The starting design is a helical minibinder of 71 residues, modelled against a dimethyladenosine transferase from Actinomycetota (the target sequence may be a single domain of it). All structures and outcomes here are computed predictions, and none has been checked by experiment.

Target sequence: MKKSRVVSATRFIPAAPEVIFDLLADPREHARFDGSGTLQEVQRAPARLFKGATFTMGMKIGRRYHTKNTVVVFEENRAIAWHHFAQFVWRYDLVPAEGGTTLTESFDYSKPWGRLIERFGWPERNRVNMEATLRRIEEVVTSPS

Starting design: DDDAEVLAIIRQMISLLKKELKDVPKKDRLKVIEKDSDMSQMYLLLKEVYEKSKNPEFRDVVSEFIRDFLN

The two are predicted to dock like this:
Amino acid sequence: MKKSRVVSATRFIPAAPEVIFDLLADPREHARFDGSGTLQEVQRAPARLFKGATFTMGMKIGRRYHTKNTVVVFEENRAIAWHHFAQFVWRYDLVPAEGGTTLTESFDYSKPWGRLIERFGWPERNRVNMEATLRRIEEVVTSPS
Amino acid sequence: DDDAEVLAIIRQMISLLKKELKDVPKKDRLKVIEKDSDMSQMYLLLKEVYEKSKNPEFRDVVSEFIRDFLN
């Protein structure tokens, strides 16, 4: 049996898929819902993402760093994905449901260097952070302005 | 063997960092790493290997790189 190297988190959010997708497609909103606590600001990005777009985010993990991402999936109101380090893939899938959206975030670390990060617990750490991200997305899209 | 595969990846990362930085003066190498998306992620992961690994060969390989190439 081939070992799967994907972790995911799923949450029902009482908001329309287009509301959630517009948040995901706006890199300047990412710091509002980032569950890791390390995302700071946009260094370079288009106003709205699109397939093949690159966007660079500022990070702080003790020191400041930058991460460059490339959008590889962009299906309006349905799915968005990008990769950065080691070609690992971050993906959101939006499935319409009664009264809102079932939102799934996935982290795919199937590339060869995934074995190193697996050994050091990054996938489970990421999964926990992804659960927090989904909670914060709900907070953002359901909060009164 | 899982350890042998993981060690090979650690050596690949170190080799790639050395190749990218060979023409950078040693005192500037960490600054260059911190500004590059891929290099910074490699460095963070190697630091975690050093700090958390129970395999002494993993720690020795990473420690030597940090001490001799970056310091």
């Amino acid at each position: 049996m081939k070992k799967s190297r994907v972790v995911s988190a799923t949450r029902f959010i009482p908001a329309a898929p287009e509301v959630i997708f517009d948040l995901l497609a706006d890199p300047r909103e990412h710091a509002r819902f980032d569950g890791s606590g390390t995302l700071q600001e946009v260094q370079r990005a288009p106003a709205r993402l699109f397939k093949g777009a690159t966007f660079t985010m500022g990070m702080k993990i003790g020191r400041r760093y930058h991460t460059k991402n490339t959008v590889v999936v962009f299906e309006e109101n349905r799915a968005i994905a990008w990769h950065h380090f080691a070609q690992f893939v971050w993906r959101y899938d939006l499935v319409p449901a009664e009264g809102g959206t079932t939102l799934t975030e996935s982290f795919d670390y199937s590339k060869p260097w995934g074995r190193l990060i697996e050994r050091f617990g990054w996938p489970e750490r990421n999964r926990v952070n992804m659960e927090a991200t989904l909670r914060r997305i709900e907070e953002v899209v359901t909060s009164p302005s | 063997d899982d350890d042998a595969e993981v060690l090979a990846i650690i050596r690949q990362m170190i080799s790639l960092l050395k190749k990218e930085l060979k023409d950078v003066p040693k005192k500037d190498r960490l600054k260059v790493i911190e500004k590059d998306s891929d290099m910074s992620q490699m460095y963070l992961l190697l630091k975690e290997v050093y700090e958390k690994s129970k395999n002494p060969e993993f720690r020795d390989v990473v420690s030597e790189f940090i001490r001799d190439f970056l310091n």

Helix 1 of the binder lays I9, I10 and M13 across the target's W113 and L116, while its D3 and E5 form salt bridges with target R119 and R115. Helix 3 covers a largely aromatic surface made of target Y65, F85, F120 and W122. From helix 2, E34 pairs with target R63. This is the initial working design, and every swap is made on the binder.

The first mutant combines Q12→K, L30→M and Q41→F. Q12 hydrogen-bonds to target W113, L30 has no stable partner, and Q41 rests on target F85. With these swaps, the binder is predicted to bind less avidly. K12 loses the hydrogen bond, M30 reaches target R63, and F41 spreads over target H84, F85, A86, F88 and W113. The added contact may not repay the lost bond, or the ring may crowd the site.

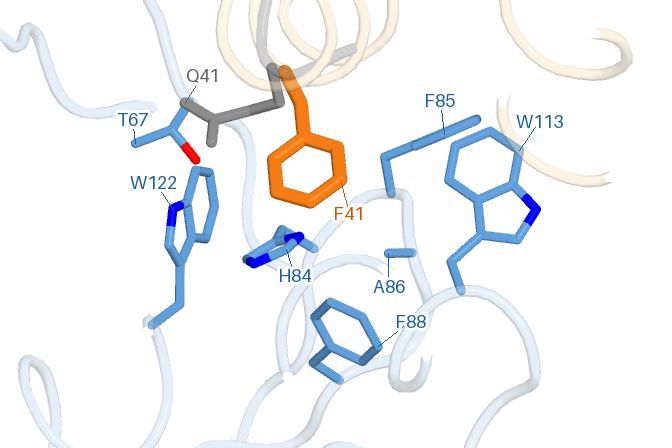
Q41→F near target H84, F85, F88 and W113, with the old side chain gray, the new one orange and target residues blue. Each close-up shows one of several predicted models, with close polar atoms joined by dashes; the discussion ignores those that don't recur across predictions.

E5→N and M42→L alter the salt bridge to target R115 and a methionine lying against target F85 and W113. Given this pair, the model would expect greatly diminished binding. It cannot place the mutant reliably, so the new contacts are unknown. Neutral asparagine cannot form the salt bridge, and branched leucine may fit the rings less easily than flexible methionine.

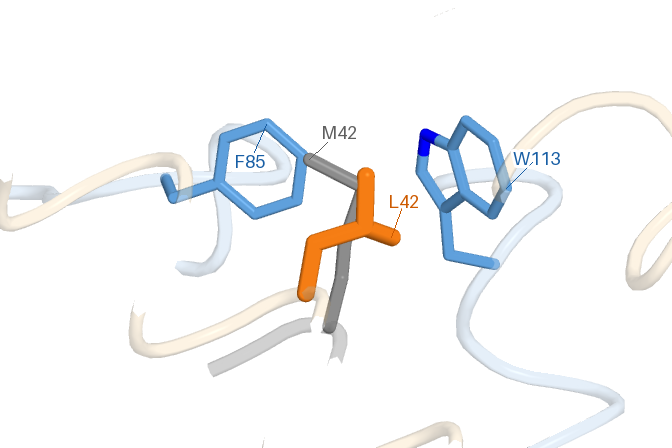
M42→L beside target F85 and W113.

M42→A, L45→V and E48→D shorten three side chains of helix 3. M42 touches target F85 and W113, L45 touches target F85, L116, I117 and W122, and E48 bonds to target W122 and R125. Together the swaps yield a looser predicted binder. A42 no longer reaches W113, V45 misses I117, and D48 keeps the W122 hydrogen bond without the R125 salt bridge. Thinner coverage of the hydrophobic surface is a plausible cause.

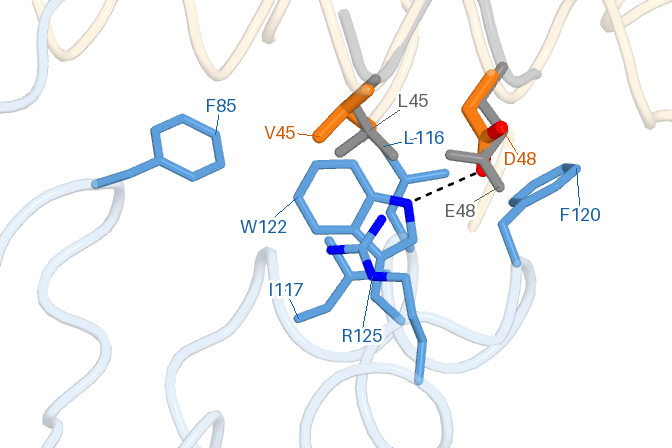
L45→V and E48→D with target L116, I117, W122 and R125.

In the mutant M13→A with F58→Y, the methionine being replaced covers target W113 and L116, while the phenylalanine only grazes target R119 and F120. The binder is predicted to bind far less avidly, and no dependable complex emerges. Alanine probably leaves a hollow at the interface, though the tyrosine hydroxyl could also disturb the binder's own packing.

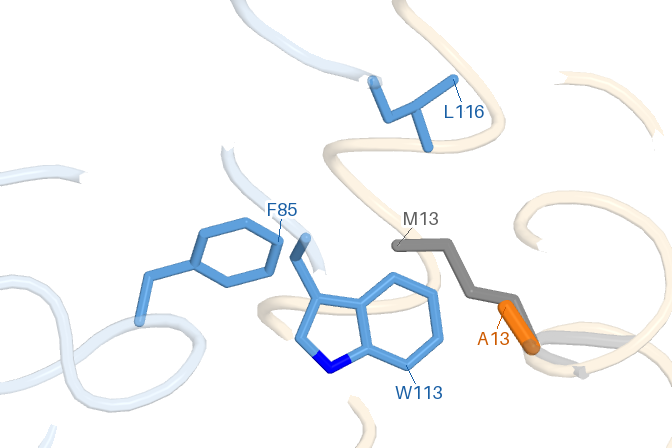
M13→A near target F85, W113 and L116.

D2→E, I9→L and S40→T each preserve chemical class. D2 skims target R119, I9 sits against target W113, R115 and L116, and S40 meets target Y65. The model expects essentially unaltered binding. All three keep their partners, which suggests that these sites tolerate similar side chains, although opposing effects could cancel. The starting sequence remains the working design.

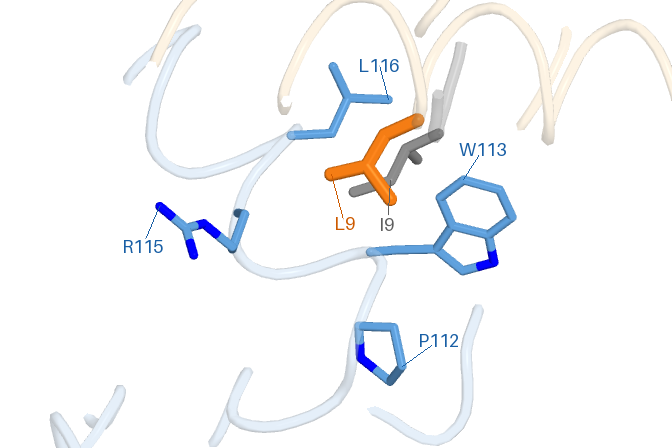
I9→L among target P112, W113, R115 and L116.

I9→T and F58→W change the same isoleucine, on target W113, R115 and L116, and the phenylalanine near target F120. Applied to this binder, they yield a much looser predicted interaction, with no trustworthy placement. Small, polar threonine probably covers the hydrophobic patch poorly, and bulky tryptophan may be hard to accommodate.

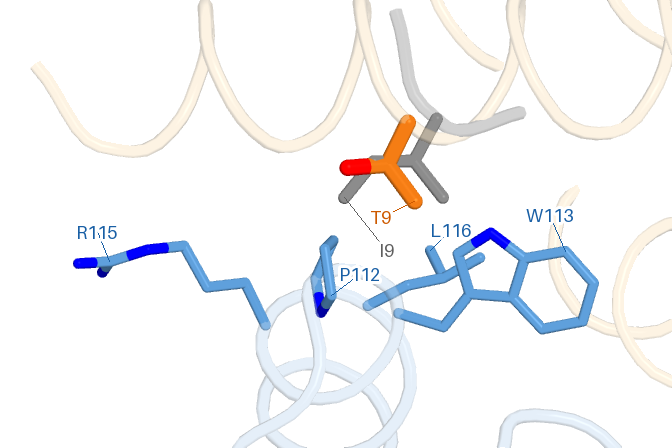
I9→T beside target W113, R115 and L116.

Another mutant pairs I9→L, at the target's W113, R115 and L116, with L30→M, where leucine makes no lasting target contact. With both, the binder is predicted to bind more avidly. L9 keeps the same partners and M30 lies against target R63. Binder E34 and D38 gain hydrogen bonds to the backbone of target H66 and A86, respectively, although Q12 loses its bond to target W113. Each swap has appeared before in other company without a gain, so the benefit may depend on their jointly reseating the binder. This mutant becomes the working design.

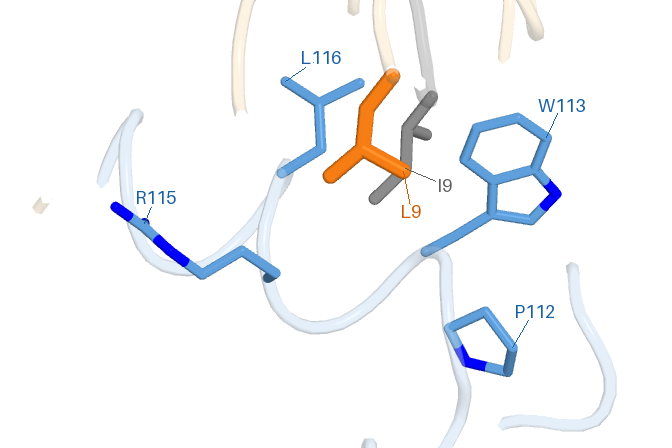
I9→L with target P112, W113, R115 and L116.

D1→H, E5→L and E48→Y replace three acids. In the working design, D1 and E5 both pair with target R115, and E48 bonds to target W122 and R125. Given these swaps, the model would expect sharply diminished binding. H1 has no stable partner, L5 merely leans on R115, and Y48 lies against target F120 and W122. Nonpolar contact apparently cannot replace the salt bridges and hydrogen bond.

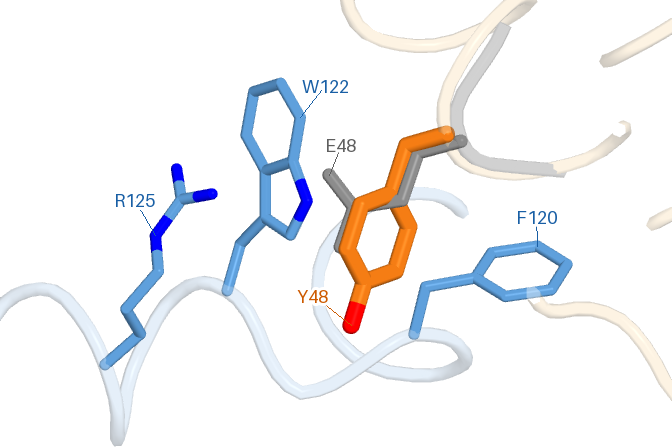
E48→Y near target F120, W122 and R125.

D1→T replaces an acid paired with target R115, and L9→I restores the original residue on target W113, R115 and L116. The two yield a far looser binder in the model. T1 loses the salt bridge, while I9 touches the same residues as leucine. The lost charge may matter, as may leucine's greater helix propensity, but these effects cannot be separated here.

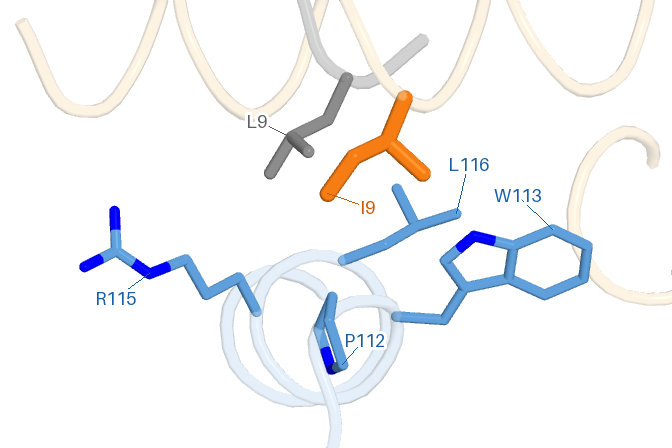
L9→I among target P112, W113, R115 and L116.

L9→R and I10→V change two residues on target L116, and the accompanying E48→M changes the partner of target W122 and R125. With this set, the binder is predicted to bind much less avidly. R9 retains only target W113, V10 scarcely reaches L116, and M48 trades polar bonds for contact with target F120 and W122. Arginine probably suits neither the hydrophobic patch nor the positive charge of target R115 nearby.

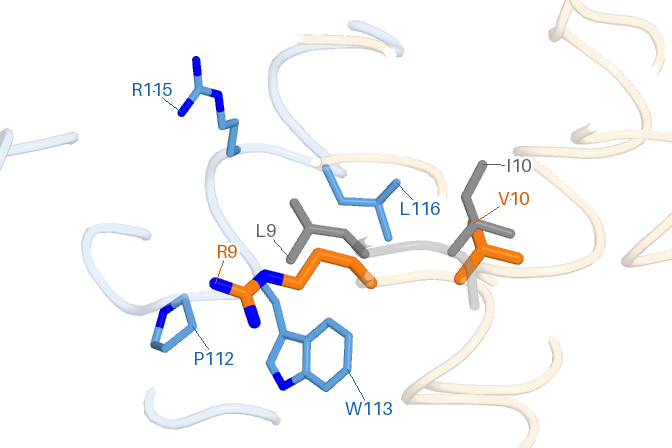
L9→R and I10→V beside target W113, R115 and L116.

D38→E and Q41→F affect two residues resting on target F85, of which D38 also bonds to the backbone of target A86. The expected binding is diminished. E38 loses that bond, while F41 contacts target F85, F88, W113, I117 and W122. The longer acid may overshoot the backbone, and the ring may displace its neighbour M42, which loses contact with F85.

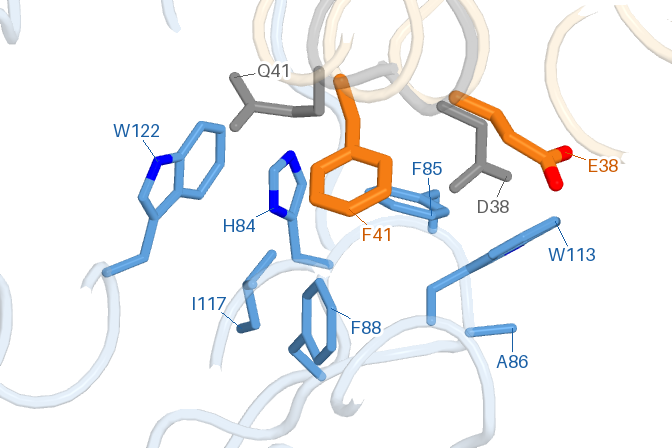
Q41→F and D38→E with target F85, A86, F88 and W113.

L45→E, V49→I and S53→G come as a group. L45 nestles among target L116, I117 and W122, and the other two touch target F120. These swaps yield a much looser predicted binder that cannot be placed with confidence. Burying a charge among hydrophobic residues is a likely cause, though the other swaps may contribute.

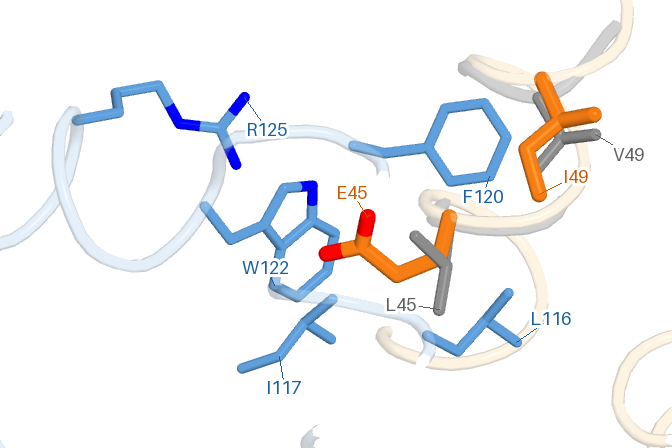
L45→E and V49→I, laid onto the earlier design's pose, near target L116, I117, F120 and W122.

Q12→V, E34→M and L45→V span three helices. Q12 touches target W113, E34 pairs with target R63 and shares a backbone hydrogen bond with target H66, and L45 meets target L116, I117 and W122. So altered, the binder is expected to bind far less avidly. V12 stays on W113, but M34 lies along target R63 and Y65 without either polar link, and V45 again misses I117. Both losses plausibly count.

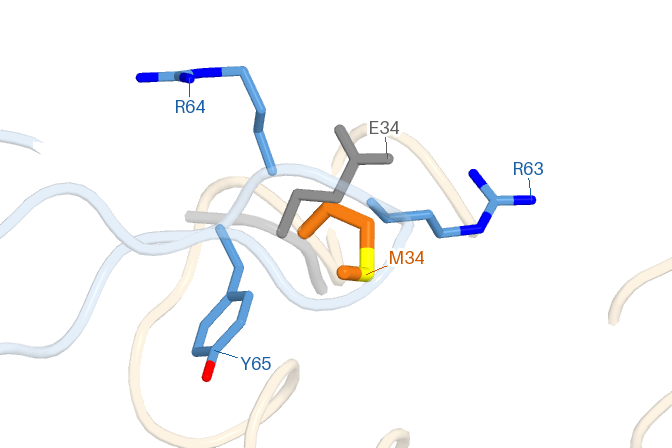
E34→M beside target R63, R64 and Y65.

Y43→F, L45→Q and V49→A replace a tyrosine that brushes target Y65, the leucine on target L116, I117 and W122, and a valine on target F120. Given this trio, the model would expect greatly diminished binding. All three keep their partners, so their contacts alone do not explain the drop. A polar amide at position 45 may be costly to bury, and binder D38 also loses its bond to target A86.

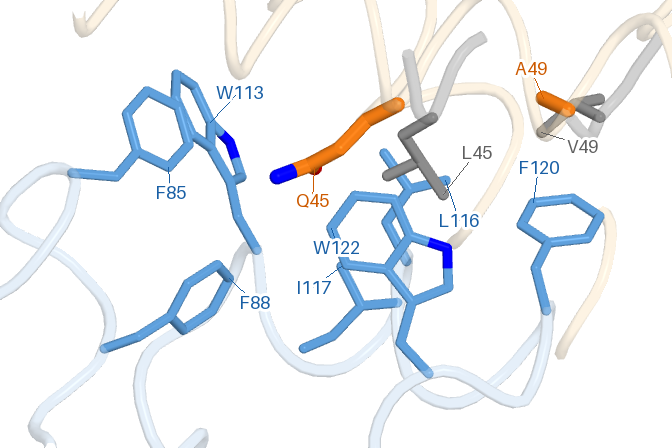
L45→Q and V49→A with target L116, I117, F120 and W122.

V6→I, L16→E and E48→D are tried together. V6 touches target R119, L16 only skirts target W113, and E48 bonds to target W122 and R125. The swaps yield a tighter predicted binder. I6 spans target R115 and R119, E16 settles against W113, and D48 keeps the W122 hydrogen bond but gives up the salt bridge. Wider packing and an extra acid facing an arginine-rich target may both help, although no swap is isolated. This mutant becomes the working design.

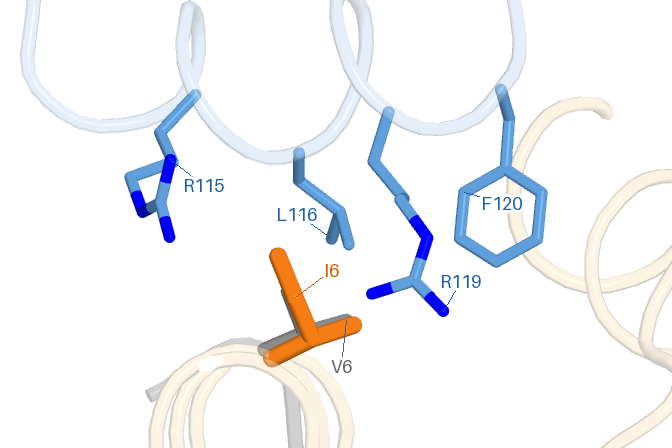
V6→I near target R115, L116, R119 and F120.

D3→R and E5→M replace the acids paired with target R119 and R115. With these, the modelled binder binds much less avidly. R3 finds no lasting partner, and M5 touches R115 without a salt bridge. This end of helix 1 seems to need negative charge, and an arginine there may be repelled.

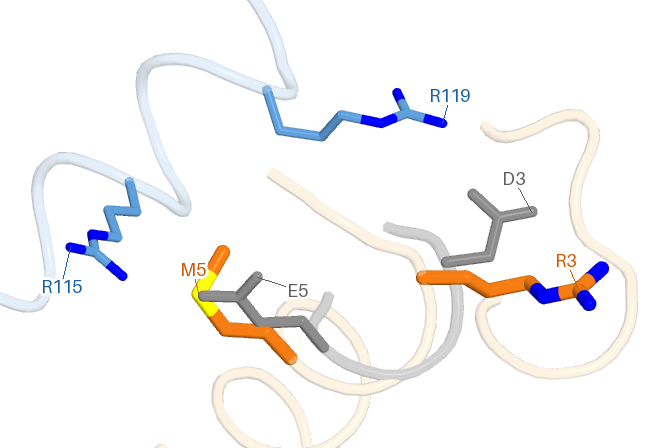
E5→M and D3→R with target R115 and R119.

In the mutant carrying K35→T, M42→L and K52→I, the original lysines lightly touch target H66 and F120, and the methionine lies on target F85 and W113. The model expects strongly diminished binding. The binder shifts, with T35 meeting target S36, Q40 and M59, L42 adding target F88, and I52 resting on F120. Binder M30 and E34 lose their packing and salt bridge with target R63, which probably outweighs the new contacts.

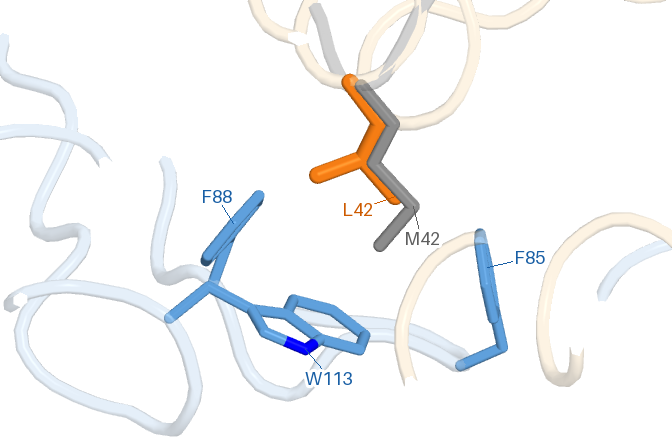
M42→L near target F85, F88 and W113, with the old binder laid onto the new pose.

S37→V and Y43→N replace a serine that bonds to the backbone of target K68 and a tyrosine at the fringe of target R63 and Y65. They yield a far looser predicted binder. V37 moves onto target M59, N43 has no stable partner, and the displaced binder loses its bond to target A86. Valine lacks the hydroxyl that probably helps locate helix 3, and the tyrosine may support the binder's fold.

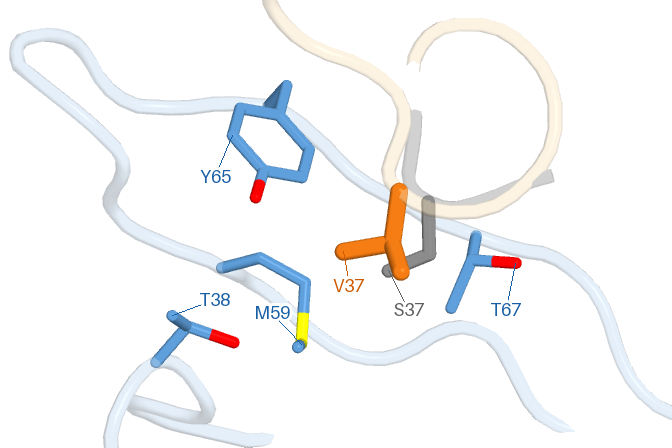
S37→V near target T38, M59, Y65 and T67, with the old binder laid onto the new pose.

E34→D shortens the acid that engages target R63, Y65 and H66, and Y43→F alters the peripheral tyrosine beside it. With this pair, the binder is predicted to bind about as well as before. D34 keeps the salt bridge, packing and backbone bond, while F43 stays clear of the target. Charge appears to matter more than length at position 34. The working design is retained.

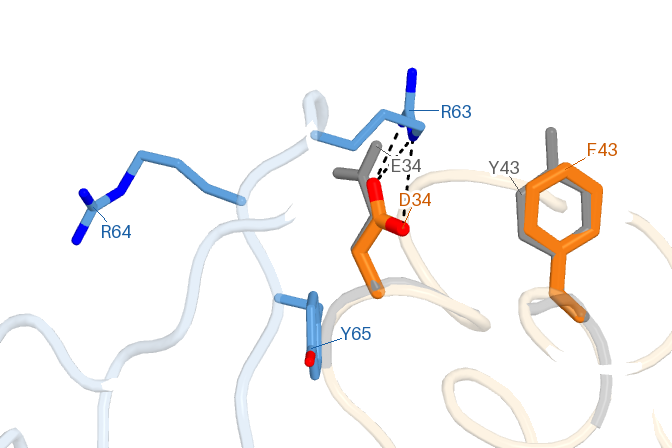
E34→D and Y43→F beside target R63, R64 and Y65.

The best design overall carries V6→I, I9→L, L16→E, L30→M and E48→D. It has a confidently modelled interface and is predicted to bind far better than the starting design.

Final design: DDDAEILALIRQMISELKKELKDVPKKDRMKVIEKDSDMSQMYLLLKDVYEKSKNPEFRDVVSEFIRDFLN

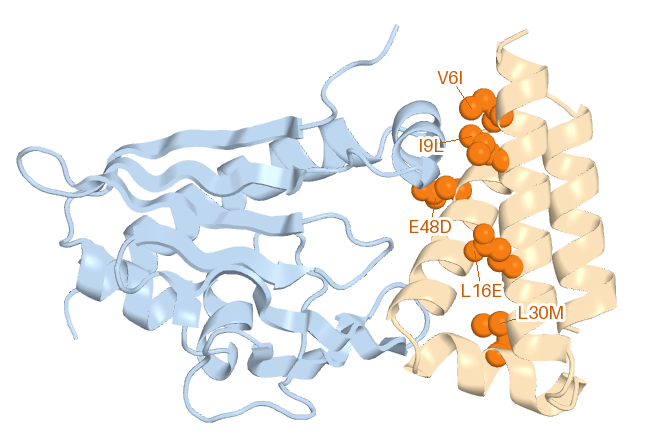
The whole final complex, with the target pale blue, the binder pale orange and side chains that differ from the start as orange spheres.

Because every mutant carries several swaps, preferences at single positions are inferences. The predictions favor a hydrophobic centre, with binder L9 and M13 on target W113 and L116, M42 on target F85 and W113, L45 among target L116, I117 and W122, and V49 on target F120. Binder I6 and M30 extend this packing onto the target's arginines.

Around that centre, they favor acids at the start of helix 1, facing target R115 and R119, and either acid at position 34, facing target R63. Short polar side chains at 37 and 38 suit the backbone of target K68 and A86, and an acid at 48 suits target W122 even without reaching target R125. They disfavor polar or charged residues at 9 and 45, smaller side chains in the centre, phenylalanine at 41, and trading salt bridges or backbone hydrogen bonds for extra hydrophobic contact.